Interviewer: The target is a putative bacterial toxin of the PIN family: MPTLRRVVFDTNVLISAYLWPGMPRTALDMTRSGRIILVSAQPAIEEFVRVLGYRKFGLSPQEIAPLVDDLMSLSTIVHPRHTVDVVTRDPTDNLFLEIALQGKCSMLVSGDRHLLDLRRYRRTRILTPAAFVRSFSPHYS

The starting binder is a 67-residue minibinder: SVEEEIAALEFTLVVLEIRIERHESMLANPGGMSGEEIENTKRQLQIDKDLFKSVDEKLERILKALQ

The predicted pose of the binder on its target:
């Protein structure tokens, strides 16, 4: 049985994907095919809701609820343990590395320089949305 | 600030309440939902309830600490 690729997207990639066209949206749309398993966790979903609630986005709870429904319908939920120590000093960065570890993810998709500067955490590559999209684009002869 | 954190937690609880009410309504009147759709709705509902409890407990701890 072929093993599907398991990936985690950080909060800002998810926000961008749901709110605007661009490479984050293209990356999220690629996970809808069922060939790629999107992984998340309850604290990441809480963060997603919290950030979407920022005044600058102008979204009501009624507008946010269906976005969460879509994210959860796409996602396999894992339970992070606080085992990722001080790879970075940002607890949010550590959360996504922990999700990648617990979810056995091959990729973490992020635009955050602190995460991207790591290039890799254990077996997880850390990629921009554009690099992620390129990794699944078929070659044409 | 503490006030901004309280507001964010309260906002999250409202989003979760909307989702819980919607999912419970769907399960009460499943209509043409497939078995897979019903099971997914049950899973999301349980996650929403667990998250609501966690967020509510965080909020209660903050409010208690302010007394």
């Amino acid at each position: 049985m072929p093993t599907l690729r398991r990936v985690v997207f950080d909060t800002n990639v998810l926000i961008s994907a749901y709110l605007w066209p661009g490479m984050p949206r293209t990356a999220l749309d690629m996970t809808r095919s069922g060939r790629i398993i999107l992984v998340s966790a309850q604290p990441a979903i809480e963060e997603f809701v919290r950030v979407l609630g920022y005044r600058k986005f102008g979204l009501s709870p009624q507008e946010i609820a269906p976005l969460v429904d879509d994210l959860m319908s796409l996602s396999t939920i894992v339970h992070p343990r606080h085992t990722v120590d001080v790879v970075t000093r940002d607890p949010t960065d550590n959360l996504f590395l922990e999700i990648a570890l617990q979810g056995k993810c091959s990729m973490l998709v992020s635009g955050d320089r602190h995460l991207l500067d790591l290039r890799r955490y254990r077996r997880t590559r850390i990629l921009t949305p554009a690099a992620f999209v390129r990794s699944f684009s078929p070659h044409y002869s | 600030s503490v006030e901004e954190e309280i507001a964010a937690l309260e906002f999250t609880l409202v989003v979760l309440e909307i989702r819980i009410e919607r999912h419970e309504s769907m399960l009460a009147n499943p209509g043409g939902m497939s078995g897979e759709e019903i099971e997914n709705t049950k899973r999301q509902l349980q996650i929403d309830k667990d998250l609501f409890k966690s967020v509510d407990e965080k909020l209660e701890r903050i409010l208690k600490a302010l007394q």

Where do they meet?

Designer: Two binder helices cover a mostly helical target surface. Its Val49, Pro61, Ile64 and Met72 offer nonpolar contact, and its Glu46, Arg50 and Asp69 offer charges. Every structure and affinity outcome here is a computed prediction, not a measurement. Each candidate is compared with the parent, the best design so far.

Interviewer: Start with the binder's first helix: phenylalanine 11 to proline and arginine 19 to lysine.

Designer: That is expected to reduce affinity sharply, and no reliable pose emerges. Phe11 covers the target's Gly53, Pro61 and Ile64, while Arg19 pairs with its Asp69. Lysine keeps the charge, but proline lacks a backbone NH and probably disrupts the helix.

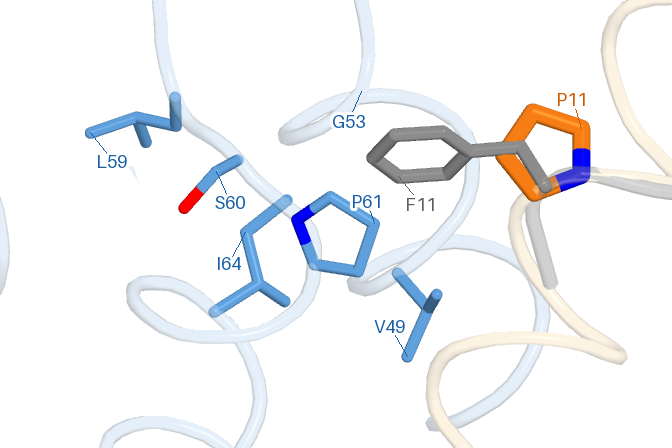
Phenylalanine 11 to proline, overlaid on the parent's pose near target Pro61 and Ile64, with the old side chain gray, the new orange and target residues blue. Dashes in these pictures mark polar contacts in a single prediction; only those that persist from model to model count as bonds in the text.

Interviewer: What about isoleucine 18 to alanine and, in the second helix, isoleucine 47 to threonine?

Designer: A large drop in affinity is expected, with no dependable pose. Ile18 lies against the target's Pro61 and Gln62, and Ile47 against its Gln42, Met72 and Ile77. Both swaps remove nonpolar surface, so either could be responsible.

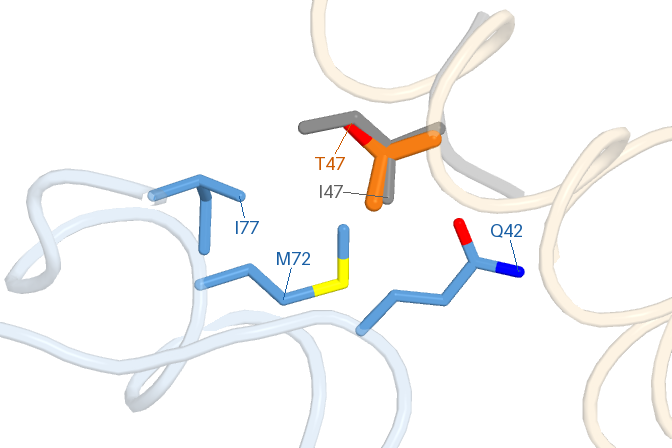
Isoleucine 47 to threonine, with target Gln42, Met72 and Ile77.

Interviewer: And threonine 12 to isoleucine with isoleucine 47 to threonine?

Designer: This pair is expected to enhance affinity greatly and becomes the parent. In the first helix, Ile12 keeps the target's Val49 and adds Arg50, plausibly because a larger, nonpolar side chain fits better. Thr47 loses target Ile77, yet is evidently tolerated here. Binder Glu5 also gains a salt bridge to target Arg50.

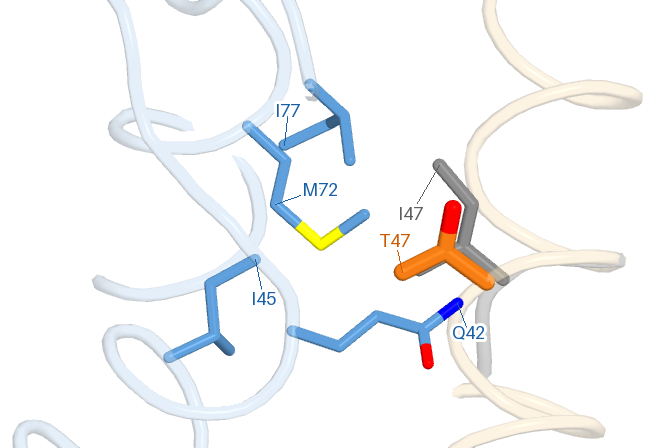
Isoleucine 47 to threonine, with target Gln42, Ile45, Met72 and Ile77.

Interviewer: In the second helix, aspartate 50 to serine and leucine 51 to histidine?

Designer: Expect them to reduce affinity substantially. Asp50 only grazes the target's Gln42, and serine makes no lasting contact. His51 retains the target's Gln42 and Glu46 but loses Ile45, suggesting that a polar ring replaces leucine poorly.

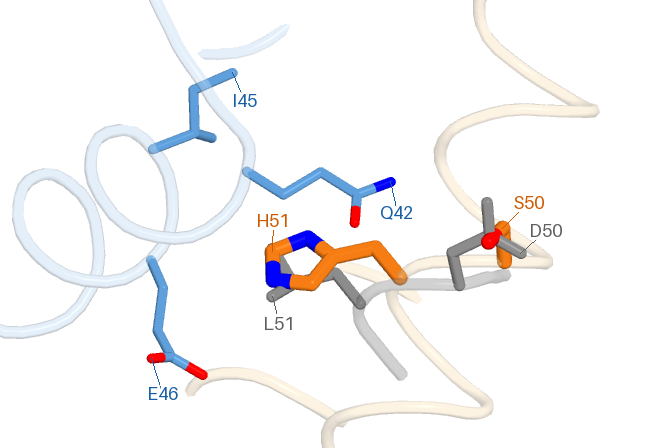
Leucine 51 to histidine and aspartate 50 to serine, with target Gln42, Ile45 and Glu46.

Interviewer: In the first helix, valine 14 to isoleucine and valine 15 to threonine?

Designer: Predicted affinity falls steeply. Position 14 still touches the target's Pro61, while position 15 trades Pro61 for Ala65. Threonine resembles valine in shape, but burying its hydroxyl beside the target's Val49 and Ile64 may be costly.

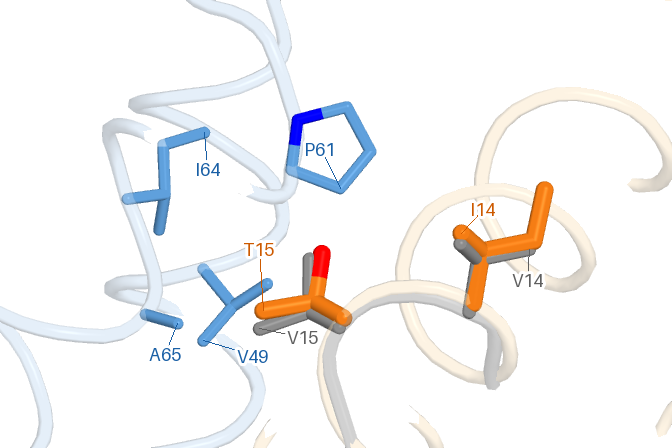
Valine 15 to threonine and valine 14 to isoleucine, with target Val49, Pro61, Ile64 and Ala65.

Interviewer: Isoleucine 12 to tryptophan with valine 14 to tryptophan?

Designer: These are expected to reduce affinity considerably. Trp12 exchanges the target's Arg50 for Glu46, and Trp14 stays on its Pro61. Binder Glu5 loses its salt bridge, so the large rings may disturb the fit nearby.

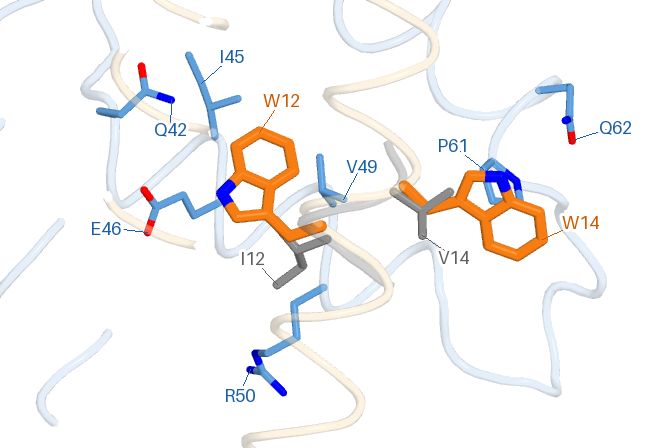
Isoleucine 12 to tryptophan and valine 14 to tryptophan, with target Glu46, Val49, Arg50 and Pro61.

Interviewer: One in each helix: alanine 8 to glycine and leucine 51 to proline?

Designer: The candidate is expected to reduce affinity. Position 8 skims the target's Arg50 either way, but Pro51 loses its Ile45 and Glu46, keeping only Gln42. Both new residues also tend to destabilize helices.

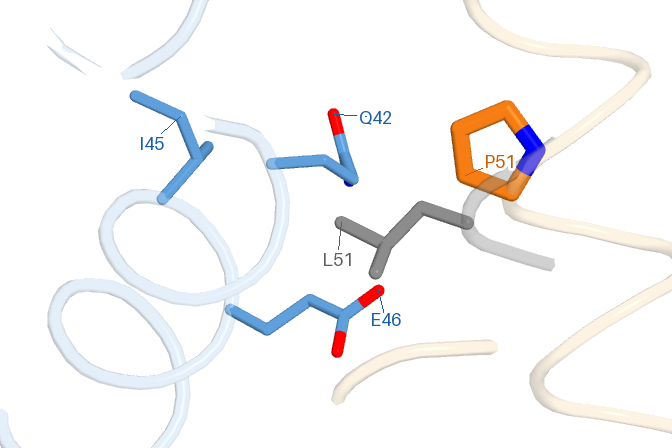
Leucine 51 to proline, with target Gln42, Ile45 and Glu46.

Interviewer: Glutamate 5 to arginine and valine 15 to proline?

Designer: A severe loss of affinity is predicted, without a credible pose. Arginine would put a positive charge where Glu5 pairs with the target's Arg50. Proline probably distorts the first helix where Val15 meets the target's Val49, Pro61 and Ile64.

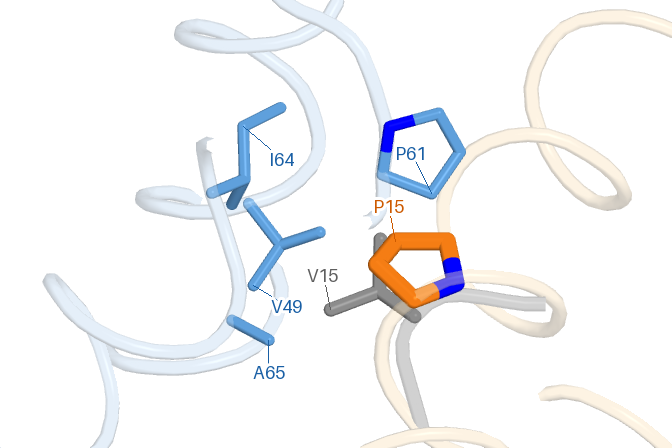
Valine 15 to proline, overlaid on the parent's pose near target Val49, Pro61 and Ile64.

Interviewer: Isoleucine 12 to lysine and arginine 22 to tryptophan?

Designer: They are expected to reduce affinity drastically, and the pose is uncertain. Lysine would bring positive charge to Ile12's place beside the target's Val49 and Arg50. Farther along that helix, tryptophan cannot reproduce Arg22's salt bridge with target Asp69.

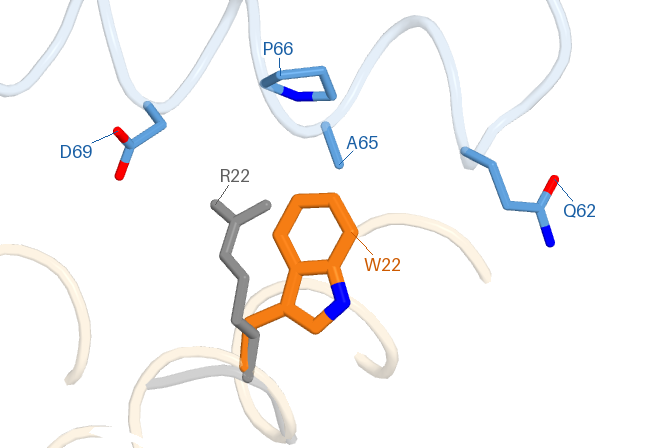
Arginine 22 to tryptophan, overlaid on the parent's pose near target Ala65, Pro66 and Asp69.

Interviewer: Glutamate 5 to glutamine and alanine 8 to serine?

Designer: Affinity is expected to decline. Neutral Gln5 gives up the salt bridge to the target's Arg50, while Ser8, like alanine, only brushes that residue. The lost charge pair is a plausible cause.

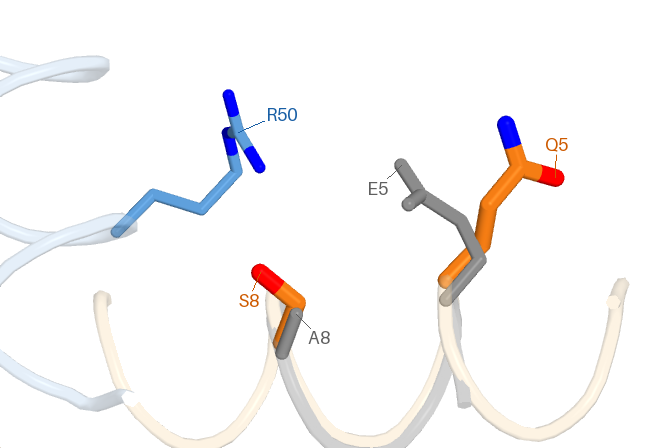
Glutamate 5 to glutamine and alanine 8 to serine, with target Arg50.

Interviewer: Histidine 23 to lysine in the first helix and glutamine 44 to arginine in the second?

Designer: Together they are expected to enhance affinity, giving a new parent. Lys23 drops histidine's hydrogen bond to the target's Asp69. Gln44 touches the target's Asp69, Met72 and Ser73, whereas Arg44 hydrogen-bonds to Ser73's backbone. The pose shifts: binder Glu5 loses its salt bridge, but Glu4, Ala8 and Leu9 gain the target's Arg50, Val49 and Glu46, respectively. The benefit may come from this repositioning.

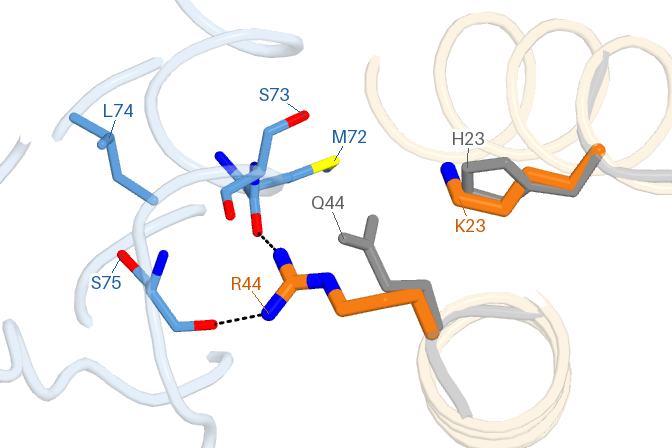
Glutamine 44 to arginine and histidine 23 to lysine, with the old binder overlaid on the new pose near target Met72, Ser73 and Ser75.

Interviewer: Alanine 8 to leucine with valine 15 to threonine?

Designer: This is expected to reduce affinity markedly. Leu8 adds the target's Glu46 to Val49 and Arg50. Val15 now rests against the target's Ala65, Val68, Asp69 and Met72, but threonine merely grazes Met72. Its polarity is again a suspect, though it never changes alone.

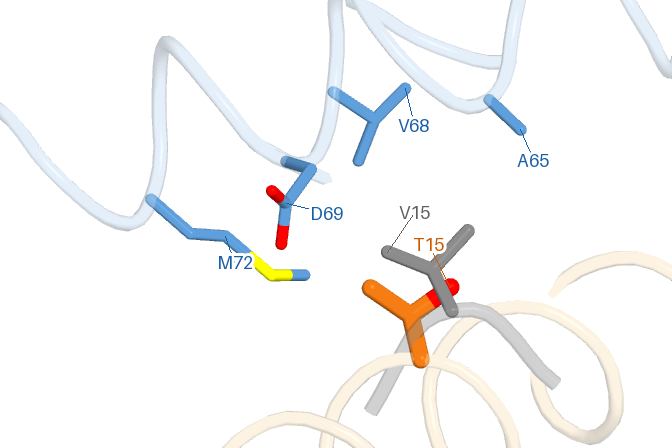
Valine 15 to threonine, with target Ala65, Val68, Asp69 and Met72.

Interviewer: Also in the first helix, glutamate 4 to glutamine and leucine 16 to methionine?

Designer: Lower affinity is expected. Gln4 lets go of the target's Arg50, and Met16 leaves its Met72, just brushing Gln42. The pose moves and binder Ala8 and Leu9 lose contacts, so both original residues may help hold the parent's alignment.

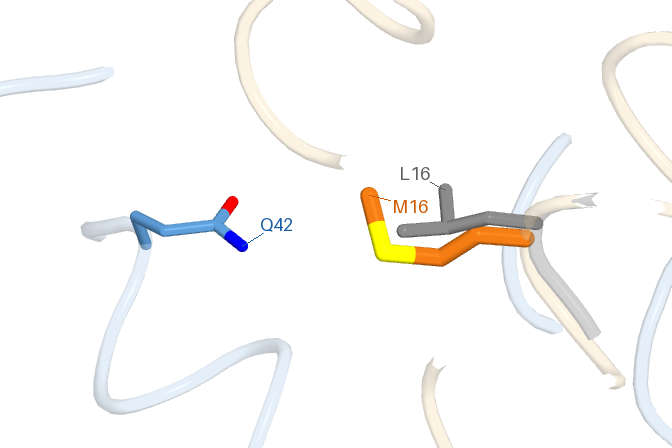
Leucine 16 to methionine, with the old binder overlaid on the new pose near target Gln42.

Interviewer: Valine 15 to phenylalanine and threonine 47 to valine?

Designer: The prediction is far weaker affinity, with no trustworthy pose. Thr47 has only a glancing contact with the target's Ile77. Val15 sits close against the target's Ala65 and Val68, where an aromatic ring probably lacks room.

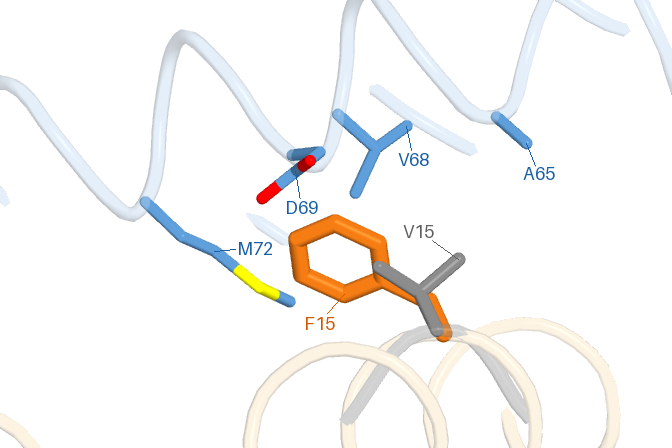
Valine 15 to phenylalanine, overlaid on the parent's pose near target Ala65, Val68, Asp69 and Met72.

Interviewer: Valine 14 to proline and arginine 44 to alanine?

Designer: Both together are expected to reduce affinity heavily. Position 14 has no stable target contact before or after, but proline could bend the first helix. Ala44 cannot make arginine's hydrogen bond to the backbone of target Ser73.

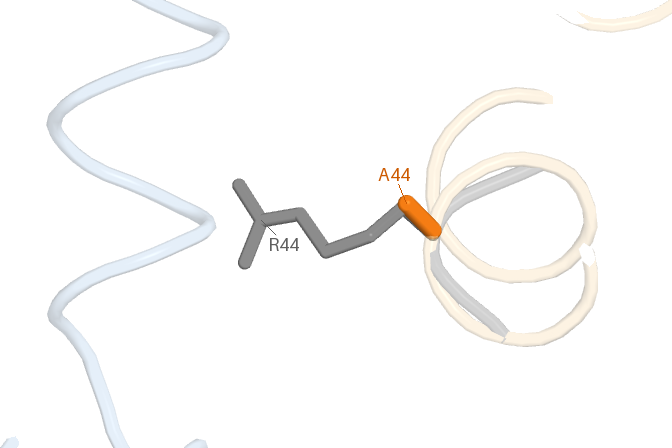
Arginine 44 to alanine, with the old binder overlaid on the new pose and no target residue near enough to draw.

Interviewer: Arginine 19 to serine and arginine 22 to glutamine?

Designer: These swaps are expected to reduce affinity. Both salt bridges to the target's Asp69 vanish, along with Arg19's contacts to its Met72 and Ser73. Ser19 just reaches target Ala65, Gln22 holds nothing steadily, and the pose shifts, suggesting the arginines anchor it.

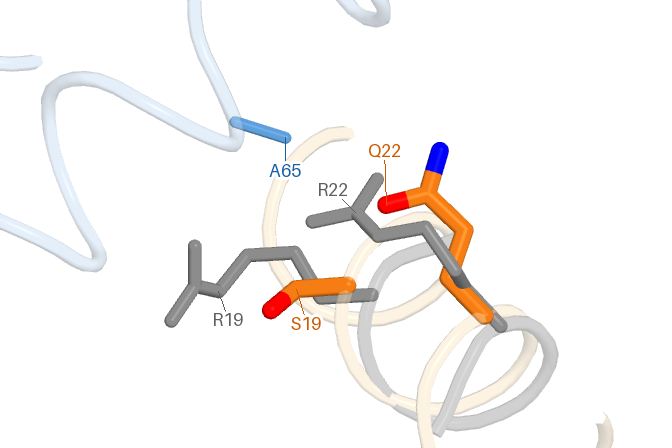
Arginine 19 to serine and arginine 22 to glutamine, with the old binder overlaid on the new pose near target Ala65.

Interviewer: Alanine 8 to isoleucine and phenylalanine 11 to asparagine?

Designer: Affinity is expected to stay about level, so the parent stands. Asn11 gives up most of the ring's contact with the target's Val49, Pro61, Ile64 and Ala65, while Ile8 adds its Glu46. The effects may cancel, or the ring may be dispensable.

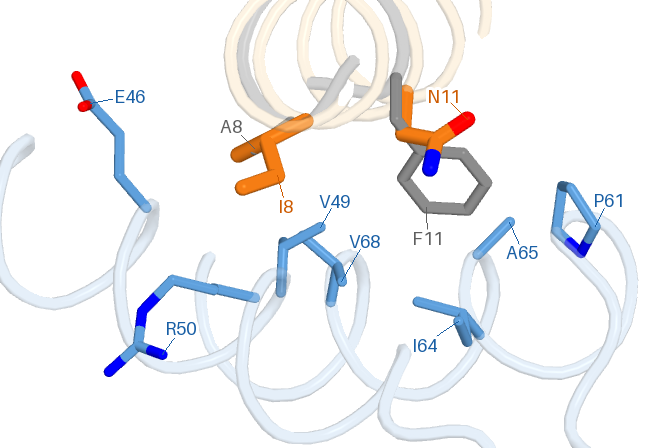
Phenylalanine 11 to asparagine and alanine 8 to isoleucine, with target Glu46, Val49, Pro61 and Ile64.

Interviewer: Phenylalanine 11 to isoleucine and glutamate 21 to lysine?

Designer: The pair is expected to enhance affinity and is kept. Ile11 retains the target's Val49, Pro61 and Ile64, losing Ala65. Position 21, also in the first helix, stays out of steady contact. Binder Glu4 gains target Tyr54, and Leu51 gains target Ile77. A smaller nonpolar residue may let the helices settle better, though lysine could contribute.

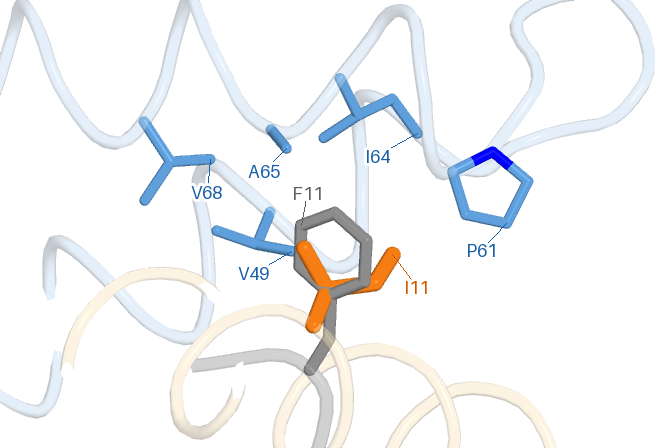
Phenylalanine 11 to isoleucine, with target Val49, Pro61, Ile64 and Ala65.

Interviewer: Which design comes out best?

Designer: That last candidate, expected to enhance affinity greatly over the start, with a confidently modelled interface. It carries the swaps to Ile11, Ile12, Lys21, Lys23, Arg44 and Thr47: SVEEEIAALEIILVVLEIRIKRKESMLANPGGMSGEEIENTKRRLQTDKDLFKSVDEKLERILKALQ

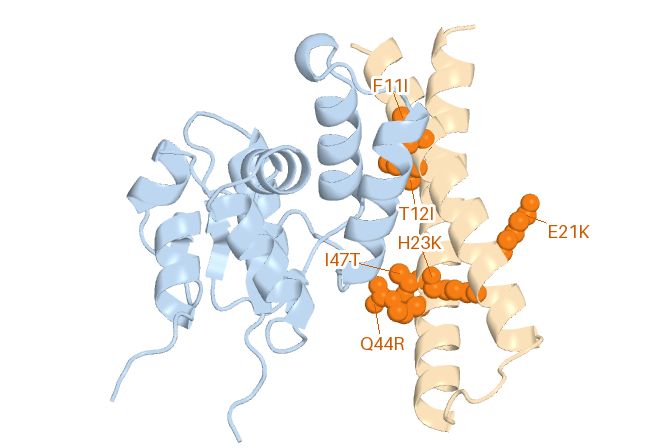
The final complex, with the target pale blue, the binder pale orange and side chains that differ from the start as orange spheres.

Interviewer: What does this target want from a binder?

Designer: The predictions favor medium-sized nonpolar residues along the first helix: isoleucines at 11 and 12 around the target's Val49, valine at 15 against its Val68, and leucine at 16 against its Met72. Around these, they favor binder Glu4 near target Arg50, and Arg19 and Arg22 paired with target Asp69. In the second helix, Arg44 bonds to the target's backbone around Ser73, Leu51 covers its Gln42 and Ile77, and Lys58 pairs with its Glu46.

Since the swaps come in pairs, individual credit is uncertain. Still, the predictions argue against helix prolines, large rings or a positive charge at 12, polar or bulky residues at 15, and removing the interface arginines.